Student: The target is a putative thiol:disulfide oxidoreductase from Methanosarcina, involved in cytochrome c-type biogenesis.

Its sequence is: MVEVTDLSQIDEALDKGPVVLKLGSKRCIPCQEQEEILTEILPIYQDKASIMLIDVNEYPEFASTFGVRVIPDTCVITVIEDGKYIYMRQDGTESSERANARFLGVVDKATLSETLGKAIEDRNHGE

The starting 63-residue minibinder is: MVVKKISKRGRTYYIRIVERDGKYQLYYYPEDEFDPNEEPSEDDPNLNKLEYTEEDVEIVLNQ

Backbone model:
């Protein structure tokens, strides 16, 4: 998993495939729980997608950029289109509005895997 | 100041909720690190630096 220290790292990762972006903090207990779940899915998807972590205590400006208030906050970014991140929802629909696609709180392995799997398939079919 | 004990998904921990100027800040403690007699400070590493509304706190407590 990649700790984000510069937002350009997200764009670079998106050149290679979808990104799972989680915002949290070190001492936030449900954030630690979410990170354990992400660790479980990493070996399944690491060749097809990136899992990236933002610490909101170290980088509060990044939390502001993504409009994050409650942590953990997790989203699946499929691709960049016209300078905007395109987010995948669990149901297979996409949105350019992060608020319509992000997951608040602890998101289980099945939900993340389904959403990420759809983002990977969407990238493989183009557009 | 309010303290909530959370037991979810096999984990037990405490959240200390501190209200300041109409906003809320949260401190997270593993069960074995919580001291009810300790006064939290703004430099406490257990502090989540995000500022929450009352609605945000309710979301957090129901996570």
């Amino acid at each position: 998993m990649v700790e984000v220290t510069d937002l350009s790292q997200i764009d670079e990762a998106l050149d290679k495939g979808p990104v799972v972006l989680k915002l949290g903090s070190k001492r936030c207990i449900p954030c630690q729980e979410q990170e354990e779940i992400l660790t479980e899915i990493l070996p399944i998807y690491q060749d097809k997608a990136s899992i990236m972590l933002i610490d909101v205590n170290e980088y509060p400006e990044f939390a502001s950029t993504f409009g994050v208030r409650v942590i953990p906050d997790t989203c699946v970014i499929t691709v960049i289109e016209d300078g905007k991140y395109i987010y995948m929802r669990q149901d297979g629909t996409e949105s350019s509005e992060r608020a319509n696609a992000r997951f608040l709180g602890v998101v289980d392995k099945a939900t993340l895997s389904e959403t990420l799997g759809k983002a990977i398939e969407d990238r493989n079919h183009g557009e | 100041m309010v303290v909530k004990k959370i037991s979810k998904r096999g984990r037990t921990y405490y959240i200390r909720i501190v209200e300041r100027d109409g906003k809320y800040q949260l401190y997270y403690y593993p069960e074995d690190e919580f001291d009810p007699n300790e006064e939290p400070s703004e430099d406490d590493p257990n502090l989540n630096k995000l500022e929450y509304t009352e609605e945000d706190v309710e979301i957090v407590l129901n996570q």

How does the binder sit?

Tutor: All structures and binding effects here are computed, not measured. The binder's strands lay Tyr13 and Tyr28 against the target's Ile29 and Pro30. Nearby, binder Arg9 and Arg11 form salt bridges with target Glu33. A binder loop runs past target Val56, Asn57 and Ile71, and the binder's helix meets target Arg69 and Val70. This design is our first baseline.

Student: Does the mutant with phenylalanine in place of Tyr13 and isoleucine in place of Tyr28 enhance binding?

Tutor: No, it greatly reduces predicted binding. Both strand tyrosines cover target Ile29 and Pro30, and without them no reliable pose emerges. A hydroxyl and an aromatic ring disappear together, so neither mutation can be singled out.

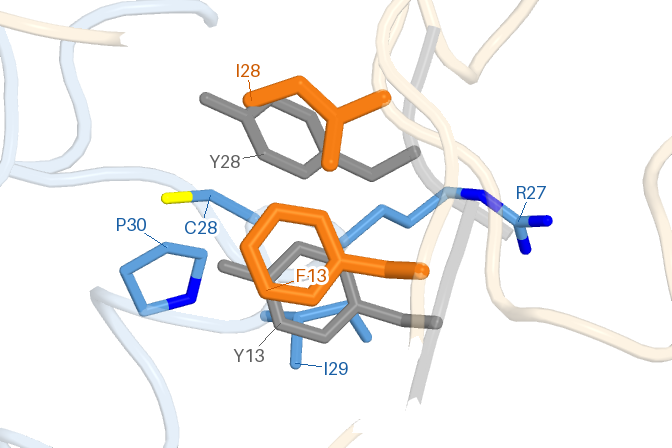
Phenylalanine and isoleucine (new, orange) replace binder Tyr13 and Tyr28 (old, gray) near target Cys28, Ile29 and Pro30 (blue). In every panel, a dashed line is a polar contact in that particular model; the text follows the consensus of the predictions, so the two can differ.

Student: Does histidine in place of Leu47, with methionine in place of Leu50, improve binding?

Tutor: Yes, the prediction improves, and both loop mutations enter the baseline. Position 47 trades a backbone hydrogen bond to target Asn57 for a glancing contact. Position 50 keeps target Val56 but leans on Arg69 instead of Ile71. This pair alone cannot show which mutation matters.

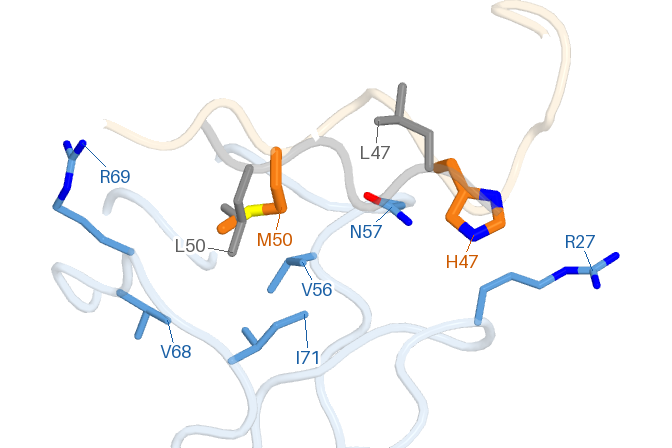
Histidine and methionine replace binder Leu47 and Leu50 near target Val56, Asn57, Arg69 and Ile71.

Student: Is it correct that phenylalanine in place of Arg9, with tyrosine in place of Lys49, outperforms the baseline?

Tutor: No, it is predicted to underperform. Among the binder's loops, Phe9 rests on target Pro30, Glu33 and Val106, while Tyr49 keeps target Asn57 and reaches Pro60. However, the salt bridge from Arg9 to target Glu33 disappears, which may outweigh the added packing.

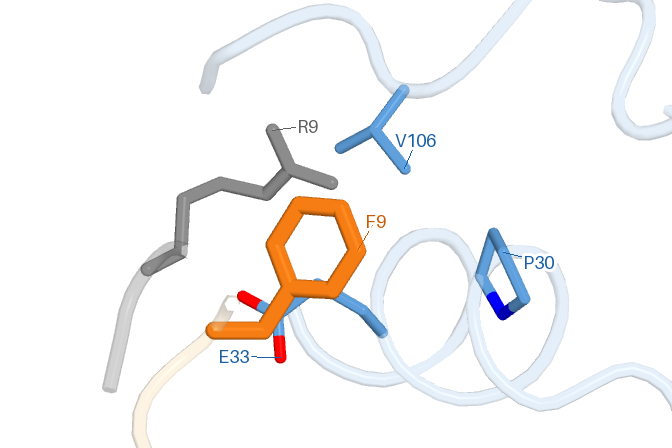
Phenylalanine replaces binder Arg9 near target Pro30, Glu33 and Val106.

Student: Does alanine in place of Tyr13 enhance binding?

Tutor: No, modelled binding falls sharply, with no dependable pose. A methyl group probably cannot reach from the strand to cover target Ile29 and Pro30 as the ring does.

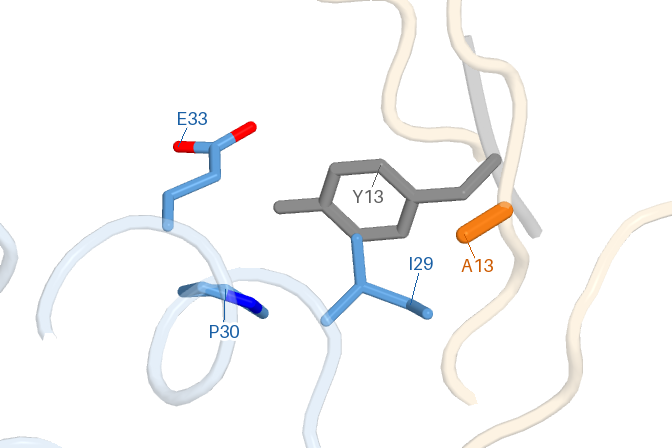
Alanine replaces binder Tyr13 near target Ile29 and Pro30.

Student: Does valine in place of Asn48 improve binding?

Tutor: Yes, predicted binding improves, and Val48 joins the baseline. The loop asparagine has no stable partner by this stage, whereas valine sits against target Ile71. Pairing two nonpolar side chains plausibly makes up for the packing lost elsewhere, on target Arg27 and Ile29.

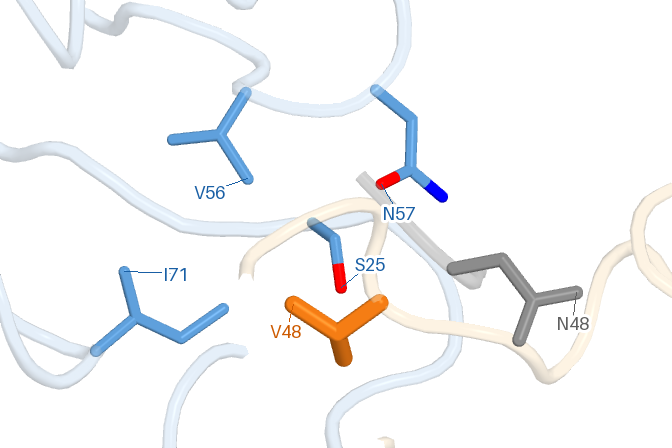
Valine replaces binder Asn48 near target Val56 and Ile71, with the old binder overlaid on the new pose.

Student: Does isoleucine in place of Arg9, with proline in place of Tyr28, outperform the baseline?

Tutor: No, it is predicted to do far worse, and its placement is uncertain. The mutations remove a loop salt bridge to target Glu33 and a ring covering target Cys28, Ile29 and Pro30. Proline, lacking a backbone amide hydrogen, may also disturb the strand.

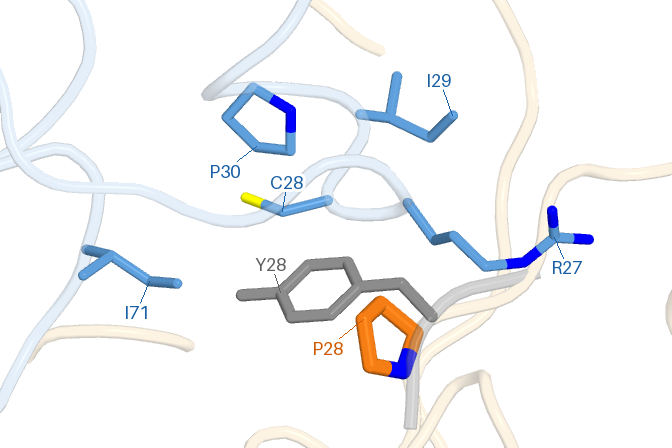
Proline replaces binder Tyr28 near target Cys28, Ile29 and Pro30.

Student: Does putting leucine back in place of Met50 enhance binding?

Tutor: No, computed binding is essentially unaltered, so methionine stays. Both contact target Val56 and Arg69, and only methionine reaches Val68. Either seems adequate, which hints that His47 contributed to the earlier paired gain, though the loop has since changed.

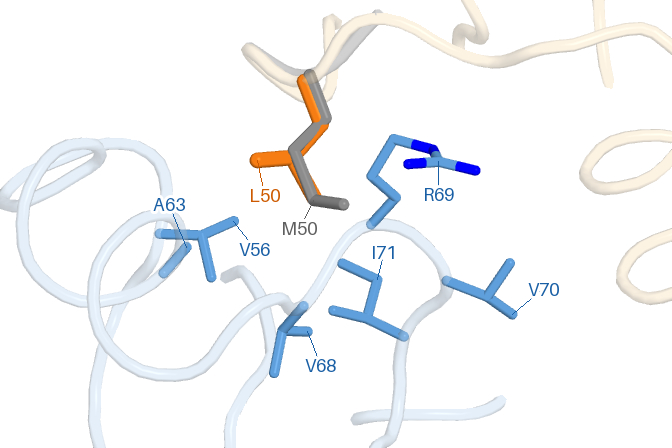
Leucine replaces binder Met50 near target Val56, Val68 and Arg69.

Student: Does leucine in place of Arg9 improve binding?

Tutor: No, it makes predicted binding much worse. Arginine pairs with target Glu33 and lies against Val106, while leucine finds no lasting contact. This single mutation suggests the loop needs a long, positive side chain opposite the target's acidic helix.

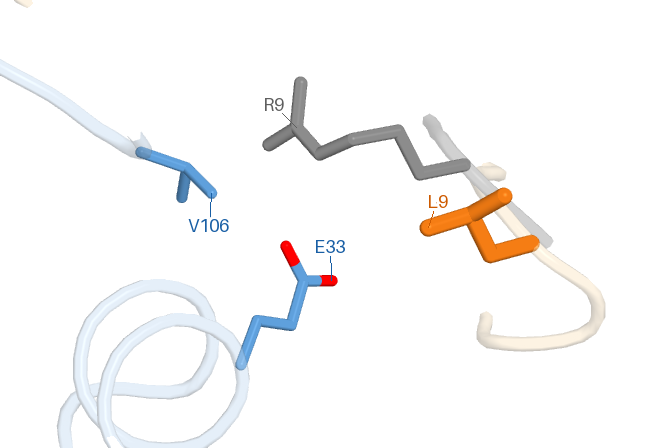
Leucine replaces binder Arg9 near target Glu33 and Val106.

Student: Is it fair to say methionine in place of Asp56 outperforms the baseline?

Tutor: No, predicted performance is on par, and aspartate stays. This helix position still lies against target Arg69 and Val70 but loses its salt bridge to Arg69. Either that bridge contributes little or new packing compensates.

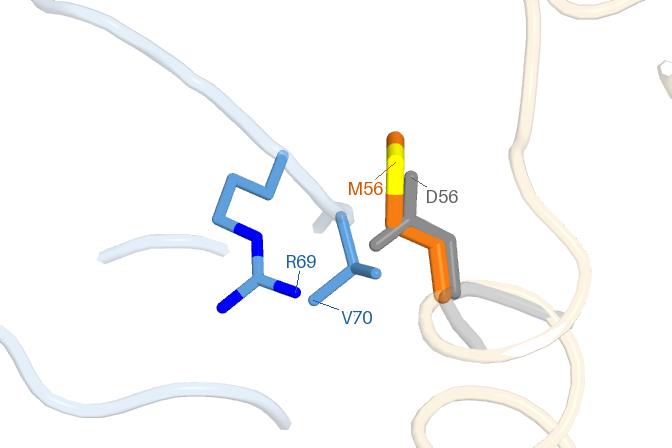
Methionine replaces binder Asp56 near target Arg69 and Val70.

Student: Does threonine in place of Val48 enhance binding?

Tutor: No, it reduces modelled binding. Valine's packing against target Ile71 gives way to faint contacts with Ser25, Asn57 and Ile71. Threonine has a similar shape but swaps a methyl for a hydroxyl, so nonpolar character appears to matter here.

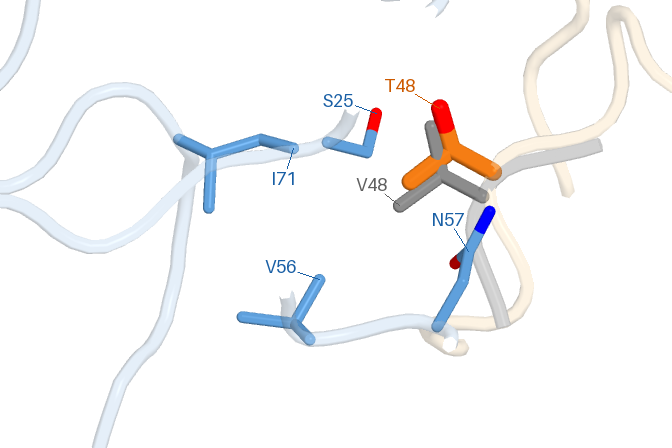
Threonine replaces binder Val48 near target Ser25, Asn57 and Ile71.

Student: Does methionine in place of Tyr29 improve binding?

Tutor: No, the prediction is worse. This tyrosine, on the binder's third strand, only grazes target Ile29, and methionine makes no consistent contact. Elsewhere, gains and losses are mixed, so the contacts offer no clear explanation.

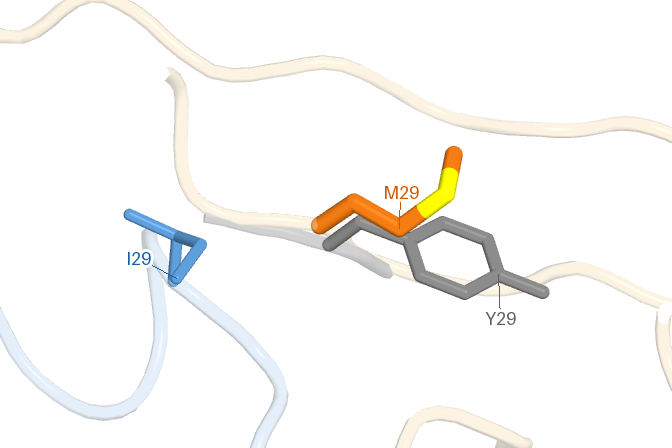
Methionine replaces binder Tyr29 near target Ile29.

Student: Would phenylalanine in place of Tyr29 outperform the baseline?

Tutor: No, it is expected to underperform by a wide margin. Both rings merely brush target Ile29. The hydroxyl may matter within the binder, but that is an inference the interface contacts cannot confirm.

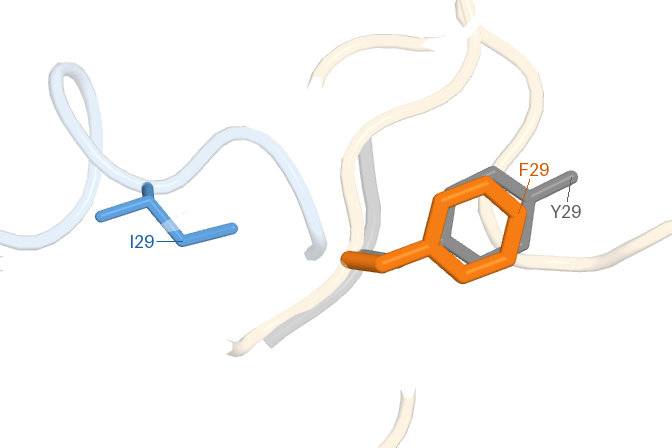
Phenylalanine replaces binder Tyr29 near target Ile29.

Student: Does lysine in place of Tyr29 enhance binding?

Tutor: No, it strongly reduces predicted binding. The light touch on target Ile29 goes, as do the binder's salt bridge to target Arg27 and the packing of Val48 and Val60 against target Ile71 and Val70. Such scattered losses suggest a change in how the binder sits.

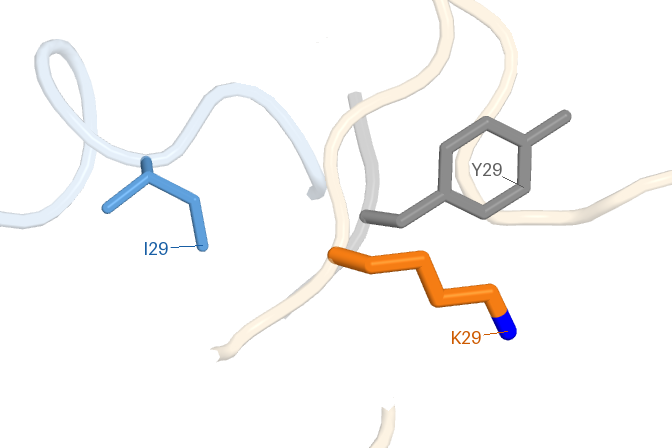
Lysine replaces binder Tyr29 near target Ile29.

Student: Does leucine in place of Tyr29 improve binding?

Tutor: No, computed binding is worse, so tyrosine remains. Leucine skims target Ile29 much as tyrosine does. Since aromatic, aliphatic and charged replacements all lose ground, tyrosine may support the binder's own shape.

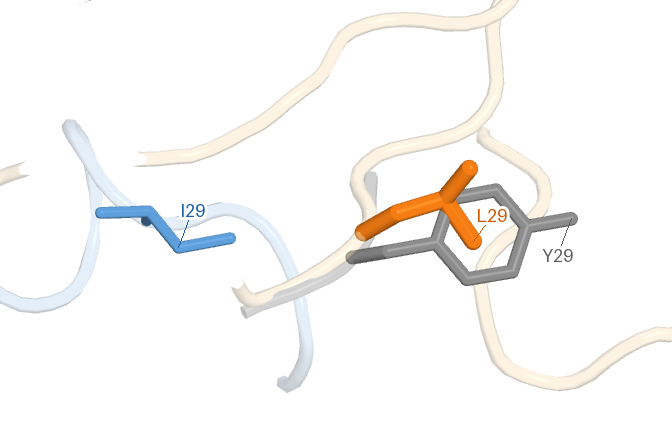
Leucine replaces binder Tyr29 near target Ile29.

Student: Is it correct that proline in place of the binder's Glu33 outperforms the baseline?

Tutor: No, it is predicted to underperform. The loop glutamate forms a salt bridge with target Arg27, whereas proline has no regular partner. The lost charge pair is a likely cause, though backbone stiffening could contribute.

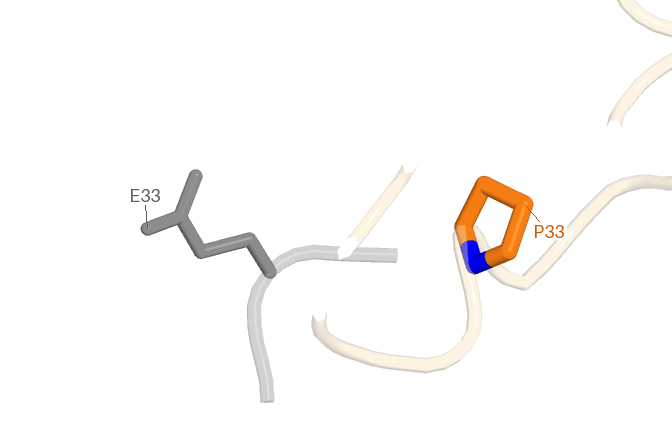
Proline replaces binder Glu33, with the old binder overlaid on the new pose and no target residue close enough to draw.

Student: Does lysine in place of Arg11, with isoleucine in place of Val60, enhance binding?

Tutor: No, it reduces predicted binding. On the second strand, arginine bridges to both target Glu33 and Glu36, while lysine bridges only to Glu36. In the helix, either residue at 60 meets target Val70. Arginine's broader charged group may suit two acids better, but the mutations are not separated.

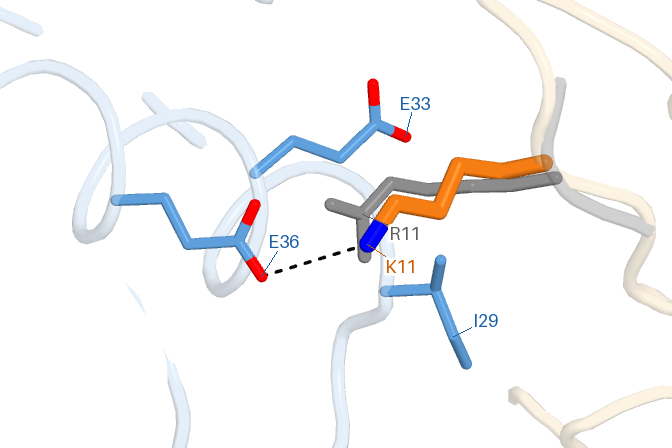
Lysine replaces binder Arg11 near target Ile29, Glu33 and Glu36.

Student: Does proline in place of Lys8 improve binding?

Tutor: Yes, modelled binding improves, and the mutation is kept. Lysine hardly reaches target Glu33, whereas proline settles against target Val106. Binder Arg9 gives up Val106 and its salt bridge to target Glu33, but its backbone and binder Ser7 now hydrogen-bond to that glutamate. Proline may hold the loop in a favorable shape.

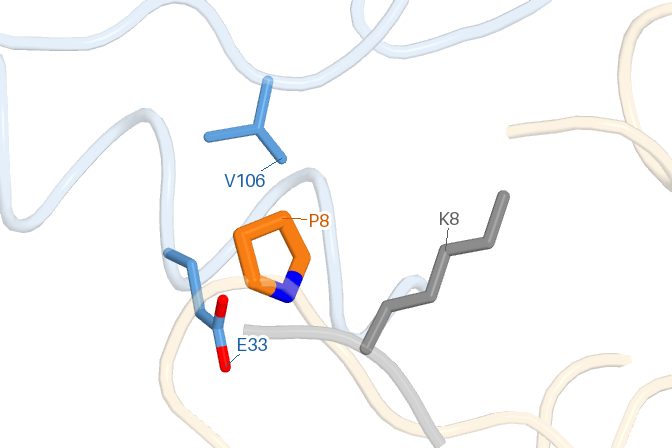
Proline replaces binder Lys8 near target Glu33 and Val106, with the old binder overlaid on the new pose.

Student: Which design comes out best overall?

Tutor: The one carrying Pro8, His47, Val48 and Met50. It is predicted to bind far better than the start, with a confidently modelled interface in which Arg9 pairs with target Glu36 and Glu40.

Its sequence is: MVVKKISPRGRTYYIRIVERDGKYQLYYYPEDEFDPNEEPSEDDPNHVKMEYTEEDVEIVLNQ

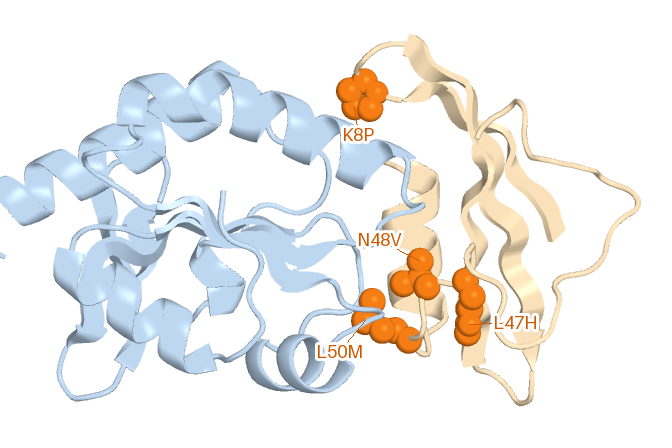
The final complex shows the target in pale blue and the binder in pale orange, with side chains that differ from the start as orange spheres.

Student: What does this target want from a binder?

Tutor: The predictions favor arginines at binder positions 9 and 11, facing target Glu33, Glu36 and Glu40, and a glutamate at binder position 33 for target Arg27. They favor a ring at 13 over target Ile29 and Pro30, and probably one at 28, although that position never changes alone. Nonpolar packing is best supplied by proline at 8 against target Val106, valine at 48 against target Ile71, and methionine or leucine at 50 against target Val56 and Arg69. Position 56 accepts aspartate or methionine.

They argue against making binder position 9 hydrophobic, shrinking Tyr13, putting a hydroxyl at 48 or a proline at 33, and replacing Tyr29, which seems to matter despite scarcely meeting the target.